# Designing a minibinder against a gammaproteobacterial host attachment protein

The target was a host attachment protein from Gammaproteobacteria, or possibly one domain of it. The site comprised a strand and neighbouring loops and helices toward its C-terminus, and the binder was 68 residues long. All structures and binding outcomes described here were computed, and none was measured.

Target sequence: MSAAWVVVADTSRARIFSAEKPASSLVEIQTLAHPEARLHEGDLVSDTAGRDRSSGMRAHNVGHTNDAKQEEASRFASHVCETIECGRVNRHFKKLYVIAAPSFLGMLRKQQTSSVQRVIAGEVSKNLSSHNLNDIRKSLPEYL

Starting binder: SPRFEYVRRRAIRSARRASGLDEAEVRRTVAIDIRPEPLPGGEVLYIADLLFLLTGDEIRFRYRYRLN

Initially, the binder's third strand paired with the target's strand through backbone hydrogen bonds from Glu58, Arg60 and Arg62 to target Ser125, Glu123 and Ala121, respectively. Its first helix reached the target's C-terminal segment. Each mutant was built on the running best and compared with it. All swaps below were in the binder.

## Alanine 18 to leucine, arginine 62 to lysine, arginine 64 to tyrosine

This mutant was predicted to bind far worse and had no reliable pose. Ala18 and Arg64 had hydrogen-bonded to the backbone of target Lys138 and Arg118, while Arg62 had formed a salt bridge with target Glu123. Leucine may have crowded the close backbone approach, but no swap was isolated.

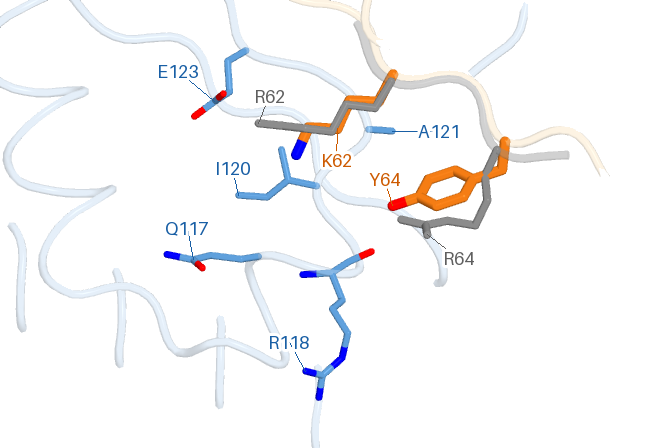
Arginine 62 to lysine and arginine 64 to tyrosine, overlaid on the earlier pose near target Arg118, Ala121 and Glu123, with old side chains gray, new ones orange and target residues blue. Each close-up shows one of several predicted models, with close polar atoms joined by dashes; some don't hold up in repeat predictions, and the text doesn't count them.

## Aspartate 57 to methionine, glutamate 58 to glutamine, phenylalanine 61 to arginine

Computed binding fell sharply, leaving the binder's placement uncertain. Methionine could not replace Asp57's salt bridge to target Lys126. Arginine was probably ill suited to the largely nonpolar patch of target Tyr97, Leu140 and Pro141 that Phe61 had covered.

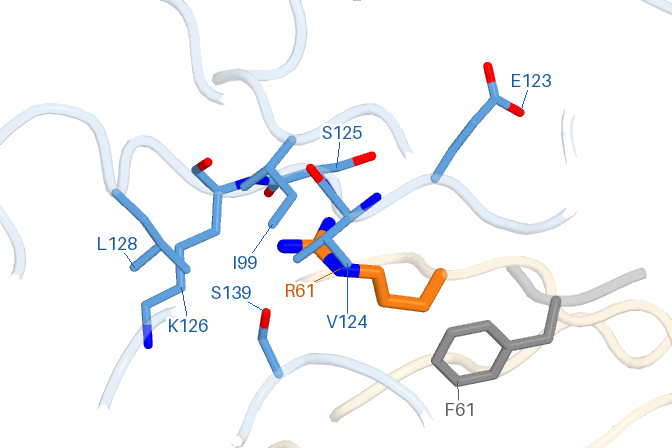
Phenylalanine 61 to arginine, overlaid on the earlier pose near target Val124 and Ser139.

## Isoleucine 59 to valine, arginine 62 to glutamate

The calculation strongly disfavored this pair and gave no dependable complex. Valine shortened the side chain resting on target Val124. Glutamate put a negative charge where arginine had paired with target Glu123, making repulsion a plausible cause.

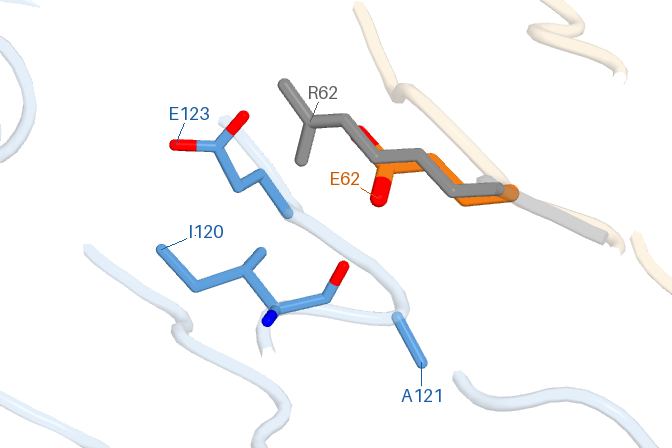
Arginine 62 to glutamate, overlaid on the earlier pose beside target Ile120, Ala121 and Glu123.

## Arginine 10 to glutamine, serine 14 to threonine, isoleucine 59 to alanine

The modelled interaction became much stronger, and this mutant became the running best. In the helix, Gln10 gave up arginine's hydrogen bond to target Tyr143, while Thr14, with its extra methyl group, packed against target Pro141, which serine had only grazed. Ala59 still touched target Val124, and Phe61 gained that contact while losing target Leu140. The smaller alanine may have let the surfaces settle together, although the three swaps shared the credit.

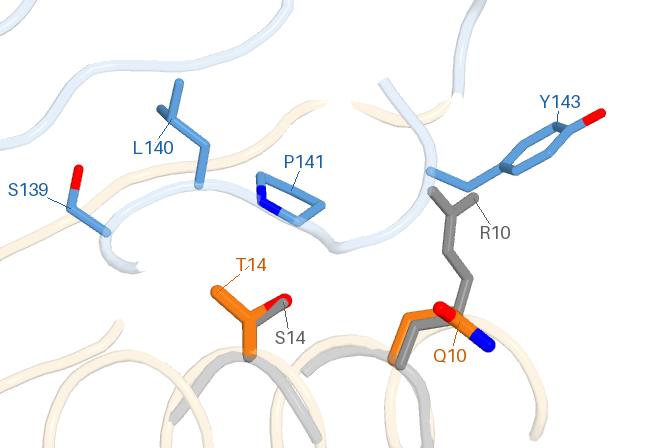
Serine 14 to threonine and arginine 10 to glutamine, near target Pro141 and Tyr143.

## Arginine 17 to glutamate, phenylalanine 61 to glutamine

These swaps were predicted to diminish binding greatly, and no trustworthy pose emerged. Arg17 had hydrogen-bonded to the backbone of target Arg137 and Leu140, which glutamate's side chain could not do. Glutamine replaced the ring packed against target Tyr97, Gly122, Val124 and Pro141, probably sacrificing hydrophobic contact.

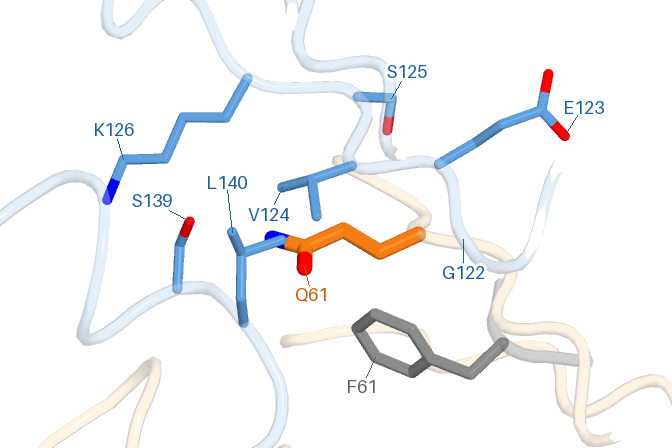
Phenylalanine 61 to glutamine, overlaid on the earlier pose near target Gly122, Val124 and Leu140.

## Arginine 17 to lysine, phenylalanine 61 to glutamate, arginine 64 to phenylalanine

Computed binding dropped steeply, with no settled pose. Lysine preserved the charge at 17, but Phe64 lacked a side-chain donor for the backbone of target Arg118. Burying Glu61's charge in the nonpolar patch would also be expected to be costly.

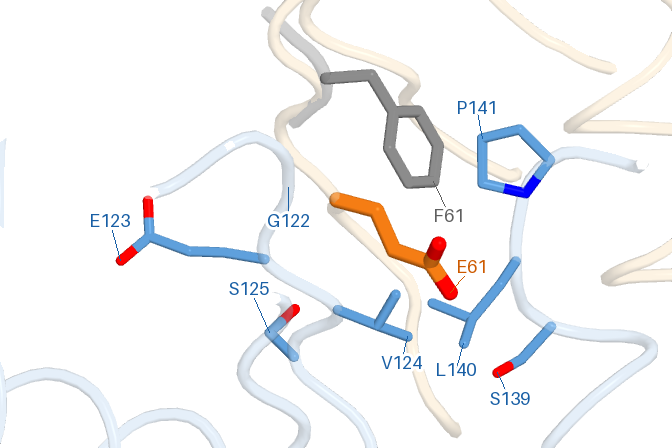
Phenylalanine 61 to glutamate, overlaid on the earlier pose near target Val124, Leu140 and Pro141.

## Alanine 31 to arginine, leucine 67 to valine

This mutant was predicted to bind better and became the running best. Neither position, one in the first strand and one in a loop, contacted the target consistently before or after. Phe61 regained target Leu140, but the contacts did not explain how these swaps helped.

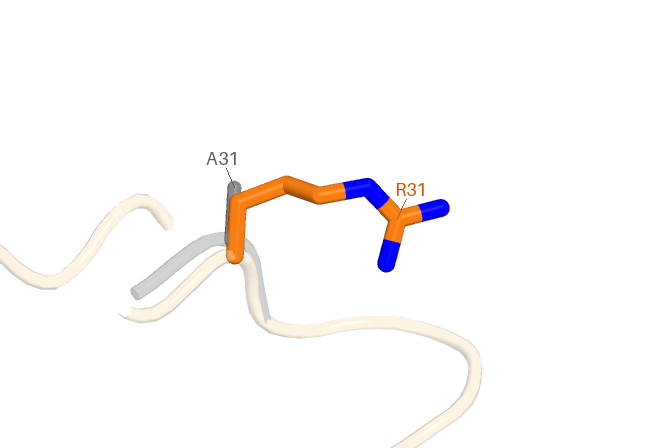
Alanine 31 to arginine, with no target residue close enough to draw.

## Arginine 60 to asparagine, arginine 62 to serine

Computed binding was essentially unchanged, so the running best stood. Both positions kept their backbone pairing. Asn60 added a hydrogen bond to target Glu123, and Ser62 exchanged packing on target Ala121 for a hydrogen bond to its backbone. Neither arginine appeared essential.

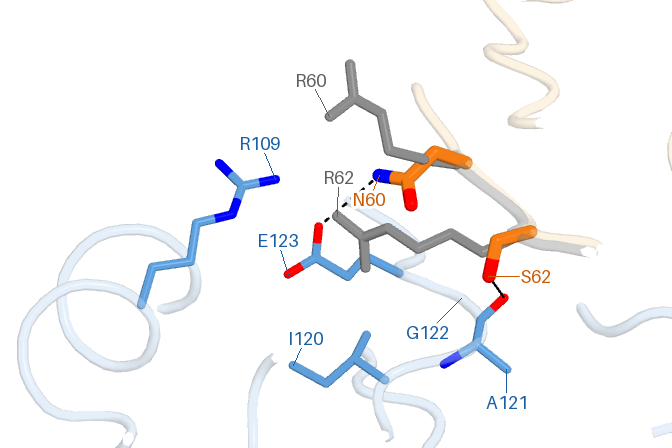
Arginine 62 to serine and arginine 60 to asparagine, beside target Ala121 and Glu123.

## Arginine 17 to histidine, arginine 62 to glutamate, tyrosine 63 to methionine

The modelled interaction was far weaker and its geometry unresolved. Arg17 had reached target Arg137 and Glu142, whereas Tyr63 had only brushed target Pro141. Glu62 again brought an acid near target Glu123, though the other swaps could have contributed.

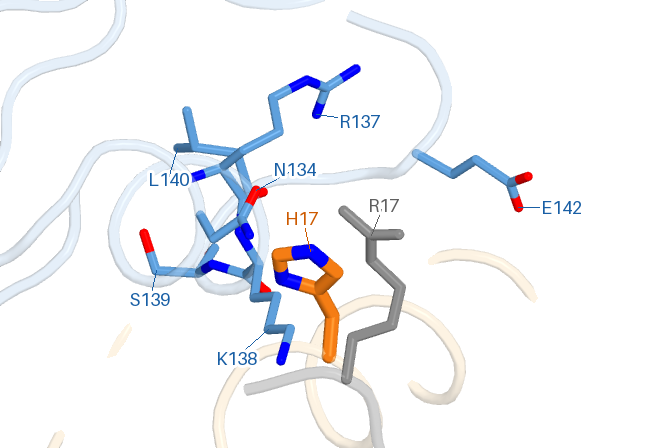
Arginine 17 to histidine, overlaid on the earlier pose near target Arg137, Lys138 and Glu142.

## Aspartate 57 to alanine, arginine 62 to glutamate

The pair was heavily disfavored by the calculation, which found no convincing pose. Alanine removed the charge partner of target Lys126. Glu62 had now accompanied large predicted losses with different partner swaps, strengthening the case for repulsion.

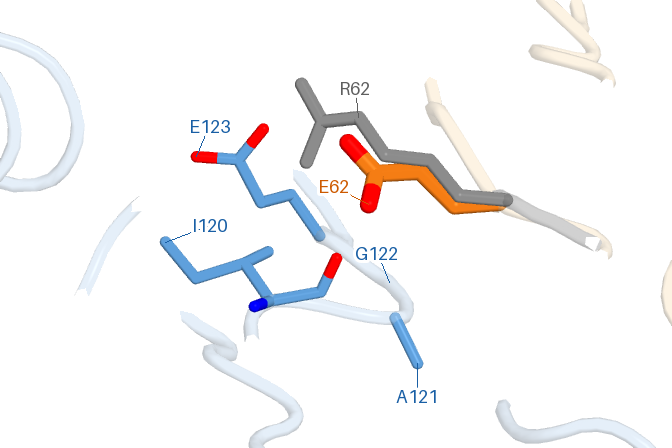
Arginine 62 to glutamate, overlaid on the earlier pose beside target Ala121 and Glu123.

## Threonine 14 to isoleucine, arginine 17 to tyrosine, glutamate 58 to valine

This mutant was predicted to bind about as well as the running best and was not retained. Ile14, β-branched like threonine, kept the packing on target Leu140 and Pro141. Tyr17 left target Arg137 and Glu142 for Lys138, while binder Arg13 picked up Glu142. Val58 preserved the backbone-to-backbone bond with target Ser125.

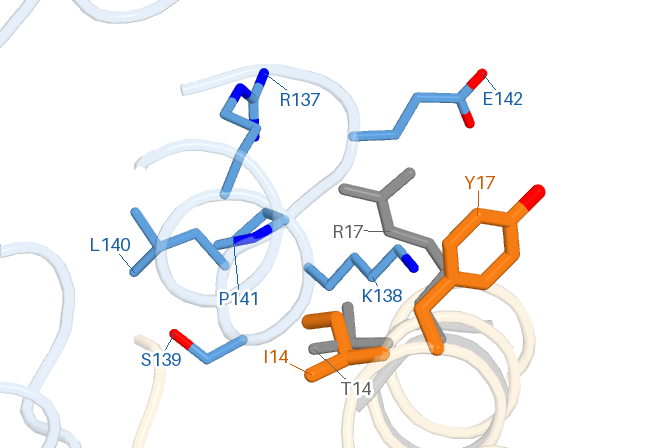
Threonine 14 to isoleucine and arginine 17 to tyrosine, near target Lys138, Leu140 and Pro141.

## Glutamate 58 to aspartate, phenylalanine 61 to methionine

Computed binding went down markedly, and the pose shifted. Asp58 scarcely reached target Ser125, and Met61 touched only target Val124 and Ser139. The strand pairing slid by two residues, joining Arg60 to target Ser125 and Arg62 to target Glu123. Losing the ring's anchorage or introducing aspartate, a poor strand former, could have allowed the slip.

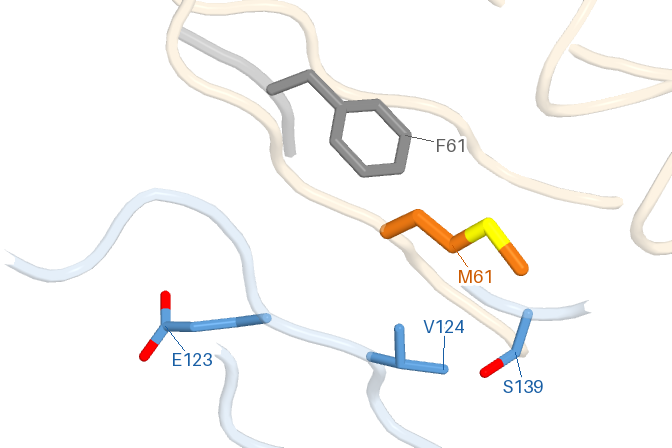
Phenylalanine 61 to methionine near target Val124 and Ser139, with the old binder overlaid on the new pose.

## Aspartate 57 to glutamate, glutamate 58 to aspartate, phenylalanine 61 to leucine

Predicted binding was much worse, and the binder could not be placed reliably. The acids kept their charges but changed reach near target Lys126 and Ser125. Leucine's hydrophobicity may not have substituted for a broad, flat ring, although Asp58 was again a possible cause.

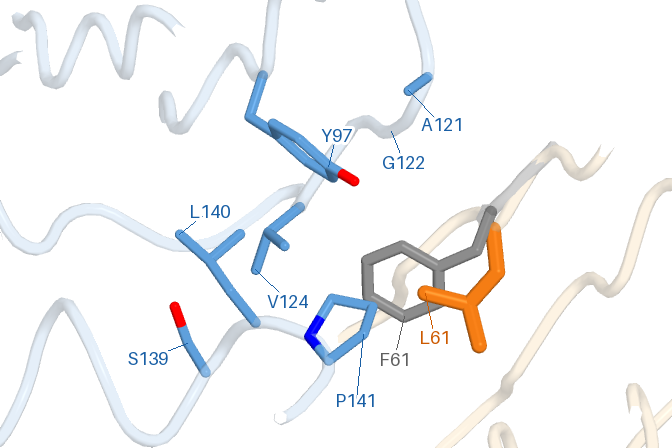
Phenylalanine 61 to leucine, overlaid on the earlier pose near target Tyr97, Val124 and Pro141.

## Arginine 17 to glutamine, glutamate 58 to glutamine

The modelled interaction held roughly steady, and the running best was kept. Gln58 reproduced glutamate's hydrogen bonds to target Ser125, suggesting that the charge was dispensable. Gln17 packed on target Lys138. Losing the hydrogen bond to target Arg137 may have been offset by relief from its like charge.

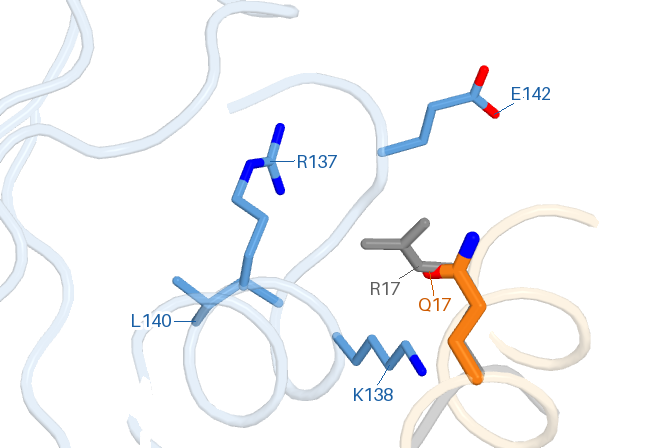
Arginine 17 to glutamine, near target Arg137, Lys138 and Glu142.

## Threonine 14 to leucine, glutamate 58 to leucine

These swaps were predicted to diminish binding substantially. Leu14 packed on target Ser139 and Leu140 but lost Pro141, while Arg17 lost target Glu142 and Phe61 lost target Leu140. Leu58 kept the same backbone bond as the tolerated valine, so suspicion fell on Leu14, whose branching differed from that of threonine and isoleucine.

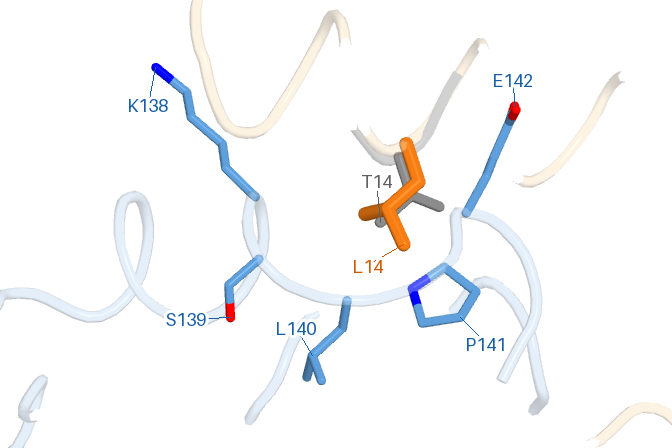
Threonine 14 to leucine, beside target Ser139, Leu140 and Pro141.

## Threonine 14 to arginine, arginine 62 to valine, tyrosine 63 to methionine

The calculation strongly disfavored this mutant and yielded no credible pose. A long, charged Arg14 probably fitted poorly where threonine had met target Leu140 and Pro141. Effects of Val62 beside target Ala121, or of Met63, could not be excluded.

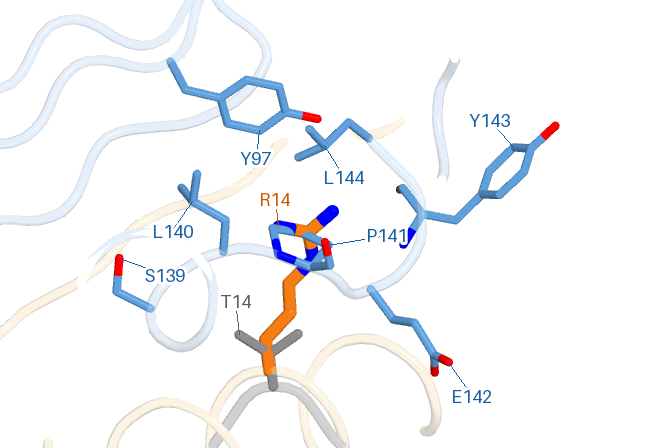
Threonine 14 to arginine, overlaid on the earlier pose near target Leu140 and Pro141.

## Threonine 14 to valine, alanine 59 to methionine, arginine 62 to tyrosine

Computed binding stayed about level, and the swaps were not carried forward. Val14 matched threonine's packing. Met59 added target Ser139, and Tyr62 added packing on target Ile120 and a hydrogen bond to Glu123. Phe61, however, lost target Val124 and Leu140, perhaps cancelling those gains.

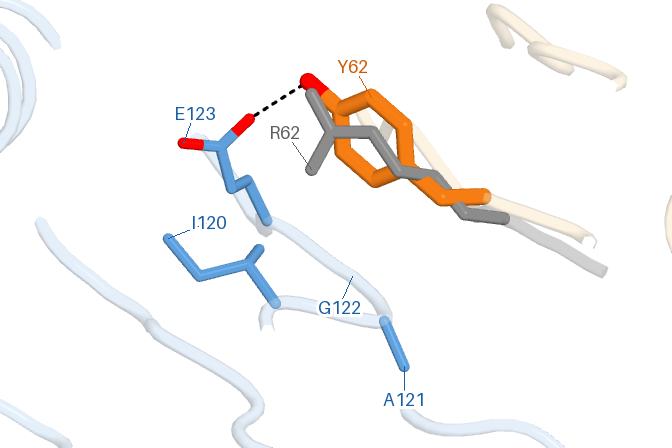
Arginine 62 to tyrosine, beside target Ile120, Ala121 and Glu123.

## The resulting design and the target's preferences

The best design overall carried Gln10, Thr14, Arg31, Ala59 and Val67. It was predicted to bind far better than the starting binder, with a confidently modelled interface.

Final binder: SPRFEYVRRQAIRTARRASGLDEAEVRRTVRIDIRPEPLPGGEVLYIADLLFLLTGDEARFRYRYRVN

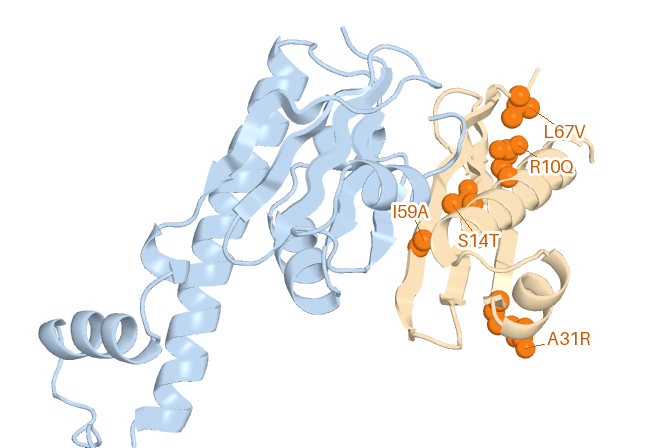
The final complex, with the target pale blue, the binder pale orange and side chains that differ from the start as orange spheres.

Because every mutant combined swaps, preferences at single positions remained inferences. The predictions favored a strand paired through binder positions 58, 60 and 62, with Phe61 covering target Tyr97, Gly122, Val124, Leu140 and Pro141. They also favored a β-branched residue at 14, namely threonine, valine or isoleucine, against target Leu140 and Pro141. Alanine sufficed at 59, and positions 17, 58, 60 and 62 accepted certain uncharged replacements. Ala18, Asp57 and Arg64, facing target Lys138, Lys126 and Arg118, were changed only in disfavored mutants, which argued for keeping them. The predictions weighed against replacing Phe61, and against glutamate at 62, aspartate at 58, and leucine or arginine at 14.